# Fitting a nanobody to a helical surface of an HPt domain

A surface that mixes hydrocarbon with charge poses two problems at once: a binder must shield the nonpolar side chains from water without leaving the charged ones buried and unpaired. The target here, an HPt domain-containing protein from Rhodospirillales, presented such a surface, with leucines and isoleucines lying among acids and lysines on its helices.

Target sequence: MAFEEYKAEISLLLSQISGDPGNAHEIQMRLHTLFGTMRAEGLPIPEDLKKLEADLENSFGPTASKP

Starting nanobody: QVQLVESGGGLVQPGGSLRLSCVASGFSPSDNYVYFMGWFRQAPGKEREGLSRILSWGDGETSYSDSVKGRFTISRDNAKNTVYLQMNSLKPEDTAVYYCARGRVAKPLLGRWEYWGQGTQVTVSS

The two are predicted to dock like this:
């Protein structure tokens, strides 16, 4: 997948995040997977997205995955 | 200090159009690099309603509430740190104070919208 395709998918996923815990968790997991795929392909990840990824890791914590 | 200032409100007849502007200032480049800008409104005696939001990153993905989809368009001008709301086909029920807001993308459920403007009045009356 070309970098512009990753960028477009990241934009779409970020735009779909809602206050619902299940939705937020699902989208955060999809973003996490997408960043991992980018790294595996050797694509550069901008510093602002590294910061966002770190924020998402914190958001996976206490509430998003539990009923 | 962070500031959001709305402008462009006023009195308009049903079927008319208005364009609201929201100018942002005082944000550090290192604050929240990826964020939403959004438009909200509150009519007297009603709860505040979210209307539209735009992503600060990438292609600037937008979303709209069903009540305004097709009539309102959110856009931004990054060079001016300004977000717009183009409001077409205005109806009397669109009468409200309109607010600009800025929110974090990756926050748990509550408190996403951290910064708010003071609001601008829009009145749609025949």
């Amino acid at each position: 997948m070309a970098f512009e395709e990753y960028k477009a998918e990241i934009s779409l996923l970020l735009s779909q995040i809602s206050g619902d815990p299940g939705n937020a968790h699902e989208i955060q997991m999809r973003l996490h997977t997408l960043f991992g795929t980018m790294r595996a392909e050797g694509l550069p990840i901008p510093e602002d997205l590294k910061k966002l990824e770190a924020d998402l890791e914190n958001s996976f914590g206490p509430t998003a995955s539990k009923p | 200090q962070v500031q959001l200032v709305e402008s462009g409100g006023g009195l308009v007849q049903p079927g008319g159009s208005l364009r609201l502007s929201c100018v942002a200032s005082g944000f550090s480049p290192s604050d929240n690099y990826v964020y939403f800008m959004g438009w909200f409104r509150q009519a007297p005696g009603k709860e505040r309603e979210g209307l539209s939001r735009i992503l600060s990153w990438g292609d600037g993905e937008t979303s709209y509430s069903d009540s305004v989809k097709g009539r309102f368009t959110i856009s931004r001008d990054n060079a001016k740190n300004t977000v717009y709301l183009q409001m077409n086909s205005l109806k009397p029920e669109d009468t409200a104070v309109y607010y600009c807001a800025r929110g974090r993308v990756a926050k748990p459920l509550l408190g996403r919208w951290e910064y708010w403007g003071q609001g601008t009045q829009v009145t749609v009356s025949s």

Every structure and effect described here came from computational prediction rather than measurement. Residues are numbered sequentially along each chain, without an antibody numbering scheme. Each design was made from the best one so far, called the reference, and compared with it. The first reference was the starting nanobody, which could not be placed reliably on the target.

## Design 1

The combination of p.Arg53Gln and p.Leu55Val in CDR2 with p.Val105Tyr in CDR3 made a poorer predicted binder. It removed a positive charge, shortened an aliphatic side chain and introduced a bulky phenol. Neither version had a dependable binding geometry, so the loss could not be traced to any contact or single mutation.

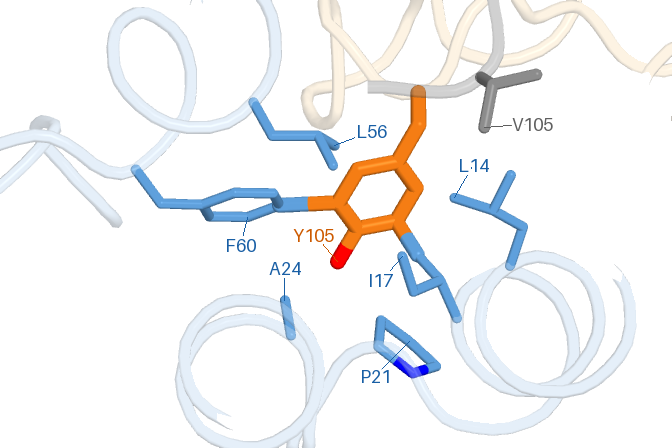
The p.Val105Tyr mutation, with the old side chain gray, the new one orange, and target residues including Leu14, Ile17 and Phe60 blue. Each close-up shows one of several predicted models, with close polar atoms joined by dashes; the text follows the consensus of the predictions, so the two can differ.

## Design 2

On its own, p.Arg53Phe also gave a poorer predicted binder. An aromatic ring replaced a charged hydrogen-bond donor in CDR2. Arginine's polar chemistry may have been useful, although the binding orientation remained too uncertain to show how.

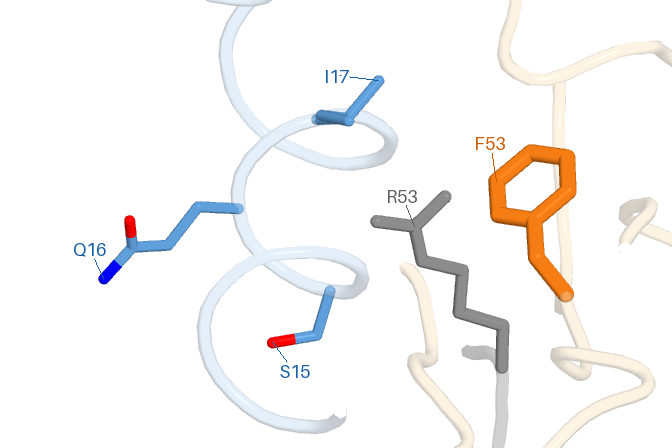
The p.Arg53Phe mutation beside target Ser15, Gln16 and Ile17.

## Design 3

With p.Gly58Glu in CDR2, the nanobody was neither a better nor a poorer predicted binder. It could now be placed on the target, where the glutamate lay against Lys7 and formed a salt bridge with it. Target Glu4 was also close, and repulsion may have offset the attraction. The reference stayed unchanged.

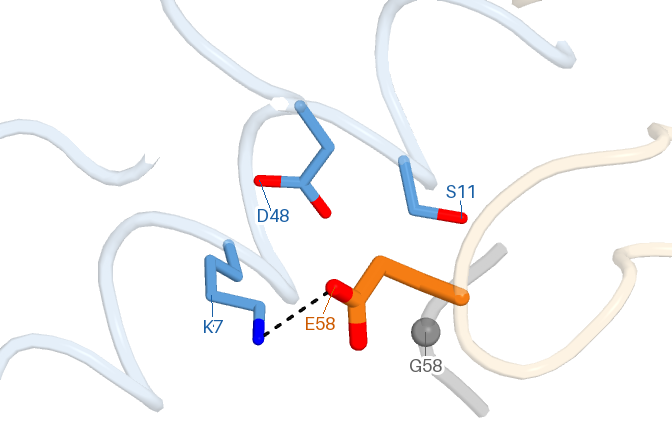
The p.Gly58Glu mutation with target Lys7, Ser11 and Asp48.

## Design 4

The CDR1 mutation p.Tyr33Asn left predicted binding about the same and was not retained. The small amide that replaced the aromatic ring only grazed target Asp48, which suggested that it added little to the interface.

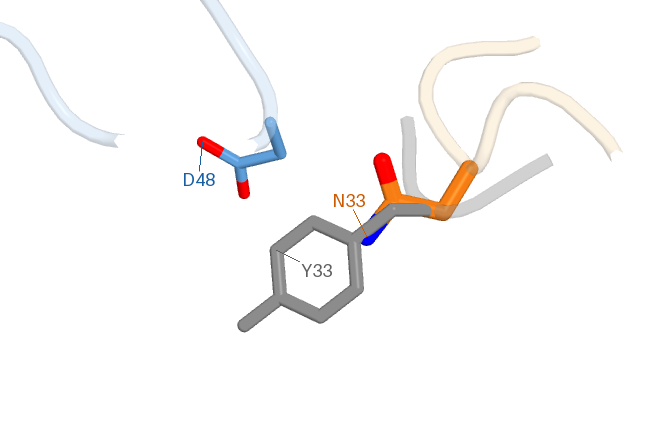
The p.Tyr33Asn mutation near target Asp48.

## Design 5

In CDR3, p.Leu109Met produced a comparable predicted binder, so leucine stayed. Methionine offered similar nonpolar bulk in a more flexible, unbranched chain, and the complex remained poorly defined.

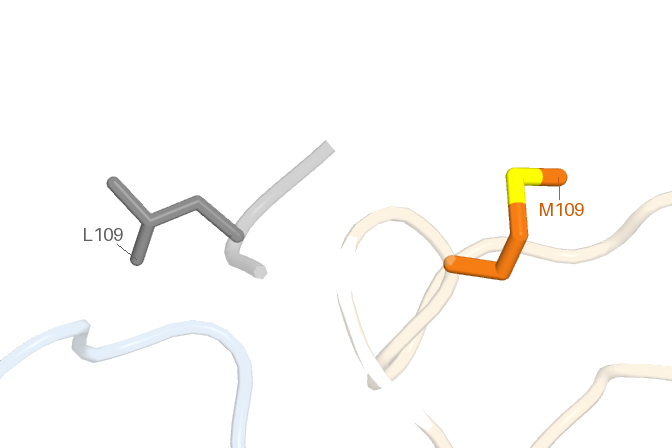
The p.Leu109Met mutation, with the old binder laid onto the new pose and no target residue near enough to draw.

## Design 6

At the same position, p.Leu109Phe again made no appreciable difference to predicted binding and was set aside. Three hydrophobic side chains had now fared alike, but without a trustworthy complex this said little about their surroundings.

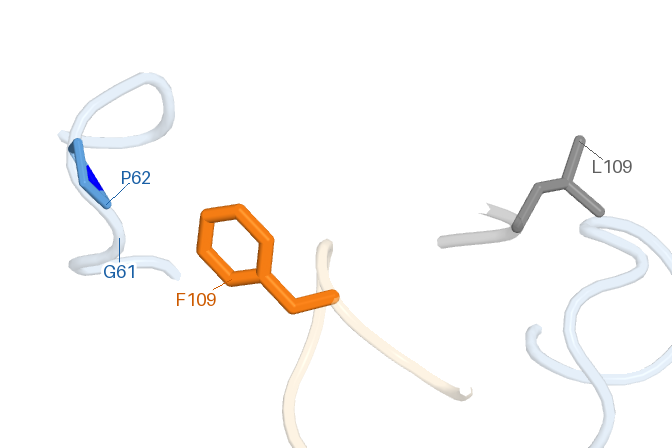
The p.Leu109Phe mutation near target Gly61 and Pro62, with the old binder superimposed on the new pose.

## Design 7

A poorer predicted binder resulted from p.Trp57Lys in CDR2. A broad indole ring gave way to a flexible, positively charged chain. Loss of nonpolar surface was a plausible cause, though no reliable contacts were available to support it.

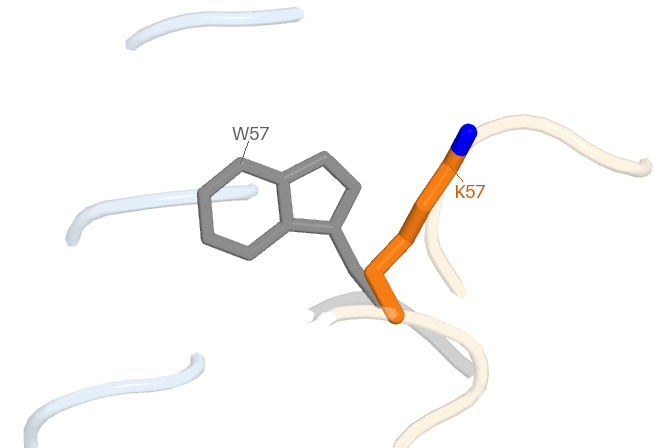
The p.Trp57Lys mutation, with the old binder laid onto the new pose and no target residue within drawing range.

## Design 8

Together, p.Leu55Arg, p.Gly58Ala and p.Val105Ala yielded a poorer predicted binder. CDR2 gained a charge and lost a flexible glycine, while CDR3 lost some hydrocarbon. The nanobody's placement was still unresolved, and these effects could not be separated.

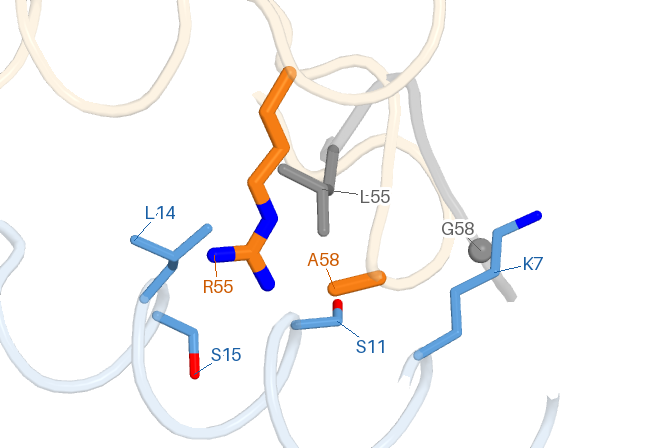
The p.Leu55Arg and p.Gly58Ala mutations with target Lys7, Ser11, Leu14 and Ser15.

## Design 9

Combining p.Val34Ile in CDR1 with p.Ser56Asn and p.Gly58Glu in CDR2 made a better predicted binder. Unlike the reference, it adopted a defined position. Binder Ile34 rested against target Asp48, Leu49 and Leu52, whereas Asn56 made no persistent contact. Glu58 again formed a salt bridge with target Lys7, close to target Glu4.

Because p.Gly58Glu alone had been neutral, the gain probably required at least one of its companions. Isoleucine's extra carbon may have improved the fit against the leucines, but no design isolated that effect. All three mutations passed into the new reference.

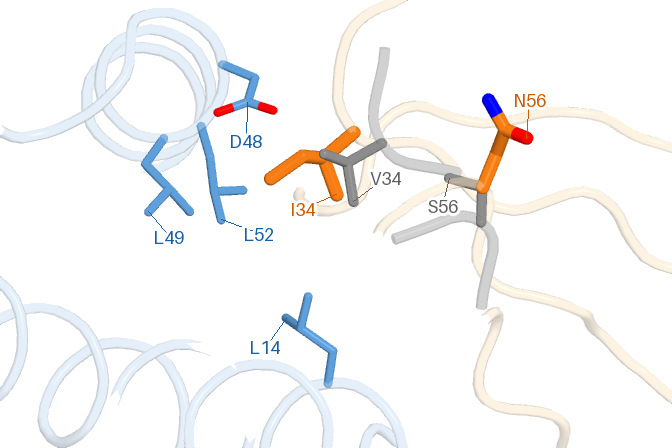
The p.Val34Ile and p.Ser56Asn mutations with target Leu14, Asp48, Leu49 and Leu52.

## Design 10

The CDR3 mutation p.Pro108Lys gave a better predicted binder and was carried forward. Lysine, like proline before it, only brushed target Ile17 and Gly19, so local contacts did not explain the gain. Elsewhere, binder Trp57 gained contact with target Leu14 as binder Phe36 lost it, and binder Glu61 lost its packing against target Ser11. Releasing proline's backbone constraint may have let the loops resettle, or the positive charge may have suited a target that is acidic overall.

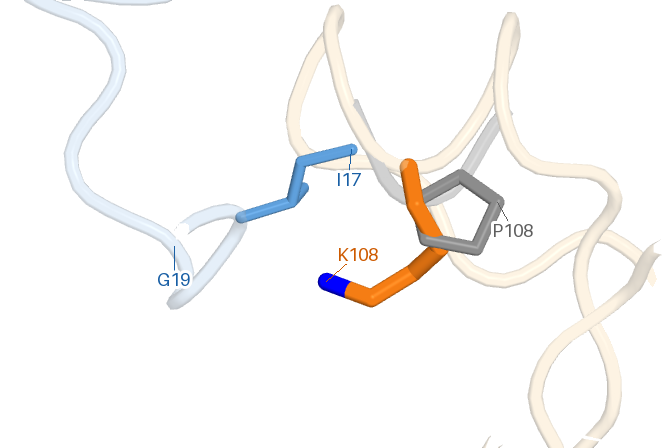
The p.Pro108Lys mutation beside target Ile17 and Gly19.

## Design 11

The design carrying p.Trp57Leu, p.Ala106Ser and p.Leu109Gly was a far poorer predicted binder. In the reference, Trp57 had spread across target Lys7, Ile10, Ser11, Leu14 and Leu49 and hydrogen-bonded to Asp48. In CDR3, Ala106 had met target Asp55 and Leu56, while Leu109 had nestled among target Ile17, Ala24, Ile27 and Phe60.

The variant could no longer be placed with confidence. Leucine cannot donate the indole's hydrogen bond, serine adds polarity, and glycine has no side chain to bury, so any of the three could have contributed.

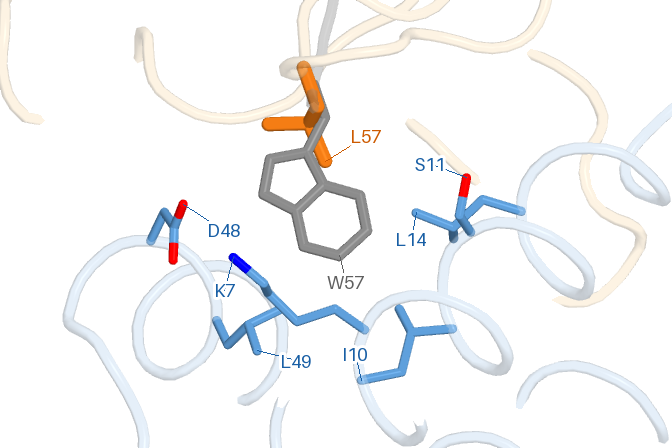
The p.Trp57Leu mutation laid onto the reference pose, among target residues including Lys7, Ile10, Asp48 and Leu49.

## Design 12

A single CDR2 mutation, p.Leu55Phe, produced a much poorer predicted binder. Both side chains lay against target Leu14, but in the variant, binder Ala106 lost contact with target Leu56. The larger, rigid ring may have shifted the nanobody enough to disturb CDR3. Hydrophobicity alone was apparently insufficient at this position.

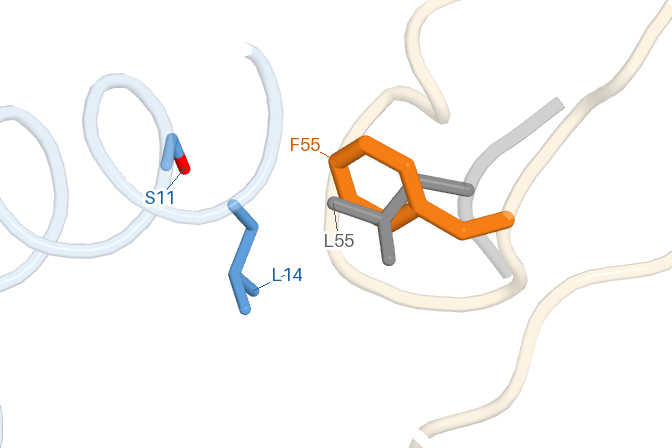
The p.Leu55Phe mutation next to target Ser11 and Leu14.

## Design 13

With p.Ile34Leu, p.Leu55Gln and p.Leu109Thr, the nanobody became a far poorer predicted binder. Its orientation was no longer defined. Previously, Ile34 had touched target Asp48 and Leu52, Leu55 had covered target Leu14, and Leu109 had occupied the patch around target Ile27. Placing polar groups at two nonpolar contacts was a likely cause, although the altered branching at position 34 could also have mattered.

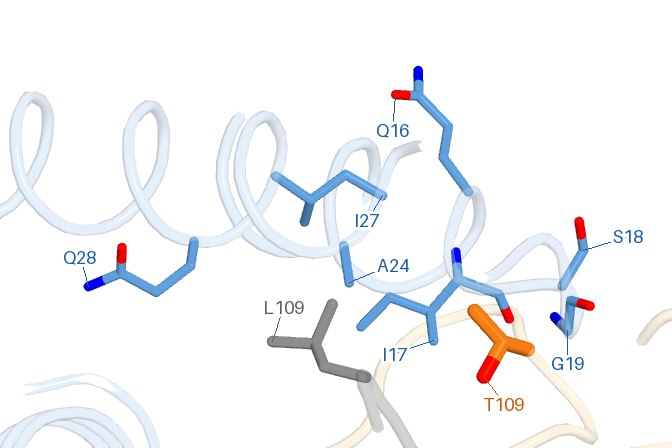
The p.Leu109Thr mutation superimposed on the reference pose, near target residues including Ile17, Ala24 and Ile27.

## Design 14

Introducing p.Trp57Asn, p.Ala106Arg and p.Leu109Tyr likewise made a much poorer predicted binder. No dependable complex emerged. Asparagine offered little of the surface that tryptophan had laid across the target, while arginine and tyrosine may have crowded the sites near target Leu56 and Phe60. Their individual shares of the loss remained unknown.

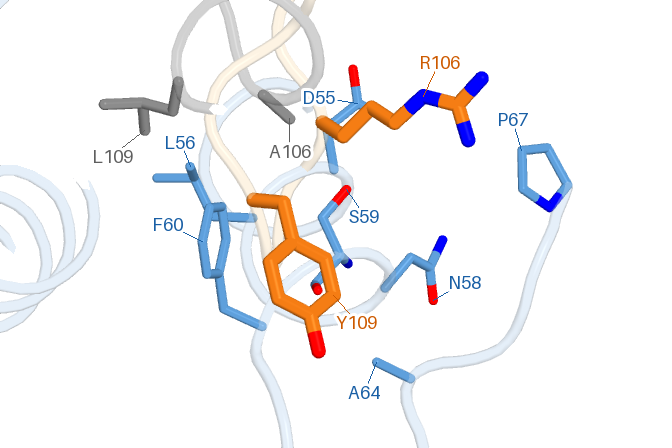
The p.Leu109Tyr and p.Ala106Arg mutations laid onto the reference pose, with target residues including Asp55, Leu56 and Phe60.

## Design 15

A far poorer predicted binder came from p.Trp57Arg, p.Val105Ala and p.Lys107Asn. Its placement, too, was uncertain. Besides removing the indole, the mutations trimmed a valine that had bridged target Leu14 and Leu52. Binder Lys107 had only skimmed target Ser59, so the other two changes seemed the likelier causes, though neither was tested alone.

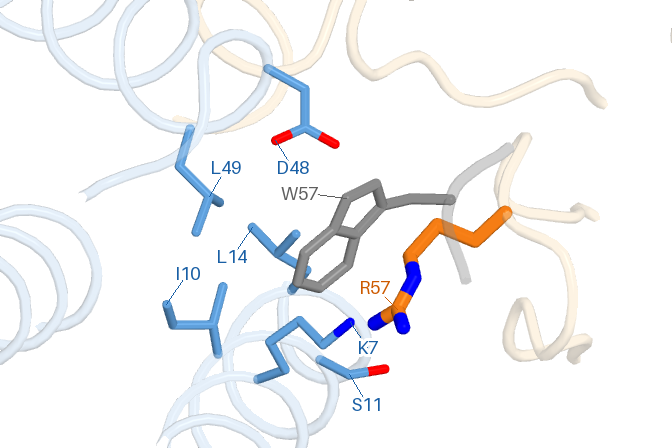
The p.Trp57Arg mutation overlaid on the reference pose, with target residues including Lys7, Leu14 and Asp48.

## Design 16

The CDR2 mutation p.Glu61Ala made a better predicted binder, which became the reference. Glutamate had rested against target Ser15, which alanine scarcely reached. Binder Phe36 regained target Leu14 as Trp57 lost it, binder Ala106 eased away from target Asp55 and Leu56, and binder Glu58 again approached target Glu4.

These mixed changes did not clearly explain the gain. One possibility was that a carboxylate with no salt-bridge partner had been costly to hold against an acidic target.

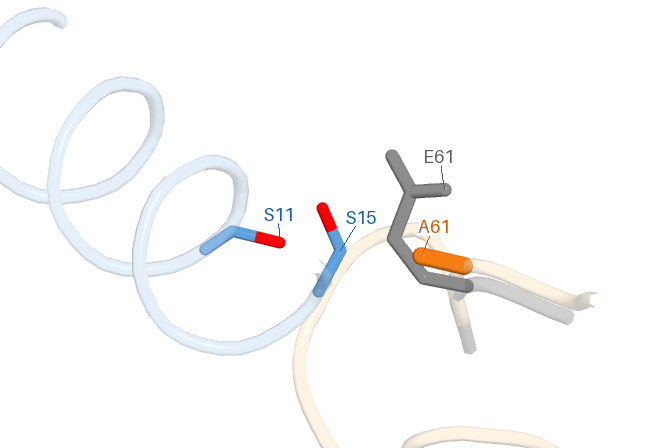
The p.Glu61Ala mutation beside target Ser11 and Ser15.

## Design 17

Alone, p.Ala106Ser in CDR3 gave a far poorer predicted binder. Alanine had made only glancing contact with target Asp55, Leu56, Ser59 and Phe60. Serine still brushed Asp55 and Ser59 but not the nonpolar pair, and binder Arg104 lost its salt bridge to target Asp55. The added hydroxyl may have displaced the loop, which would explain so large an effect from so small a change.

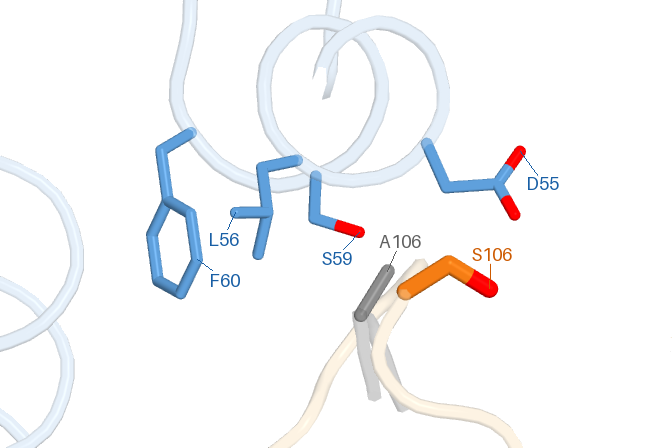
The p.Ala106Ser mutation with target Asp55, Leu56, Ser59 and Phe60.

## The resulting nanobody

Design 16 was the best overall and a far better predicted binder than the start, with an interface modelled at moderate confidence. It carried p.Val34Ile, p.Ser56Asn, p.Gly58Glu, p.Glu61Ala and p.Pro108Lys.

Final sequence: QVQLVESGGGLVQPGGSLRLSCVASGFSPSDNYIYFMGWFRQAPGKEREGLSRILNWEDGATSYSDSVKGRFTISRDNAKNTVYLQMNSLKPEDTAVYYCARGRVAKKLLGRWEYWGQGTQVTVSS

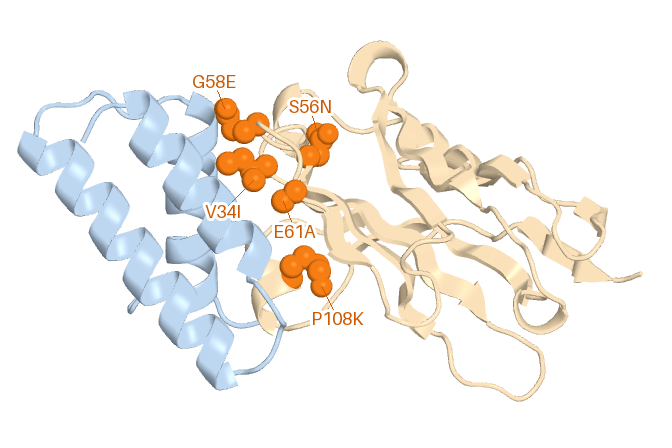
The final complex, with the target pale blue, the binder pale orange, and side chains that differ from the start as orange spheres.

## What this target asked of a binder

The predictions favored a closely fitted hydrophobic center. Binder Phe36, Leu55 and Val105 gathered around target Leu14, while binder Tyr33, Ile34 and Val105 covered target Leu52. An aliphatic Leu109 filled the patch formed by target Ile17, Ala24, Ile27 and Phe60, with binder Leu110 also meeting Phe60. At position 57, tryptophan supplied both a broad ring and a hydrogen bond to target Asp48, and every design that replaced it fared worse.

Around that center, the favored model paired its polar groups. Binder Arg53 hydrogen-bonded to the target backbone at Ser15 and Ile17, binder Tyr33 and Arg104 engaged target Asp55, and binder Glu58 paired with target Lys7. At the margins, the predictions preferred alanine to glutamate at position 61 and lysine to proline at 108.

The clearest changes to avoid were phenylalanine at 53 or 55, lysine at 57 and serine at 106, each of which weakened predicted binding on its own. Shrinking Val105 or making position 109 small or polar also appeared unfavorable, although that evidence came only from combined mutations.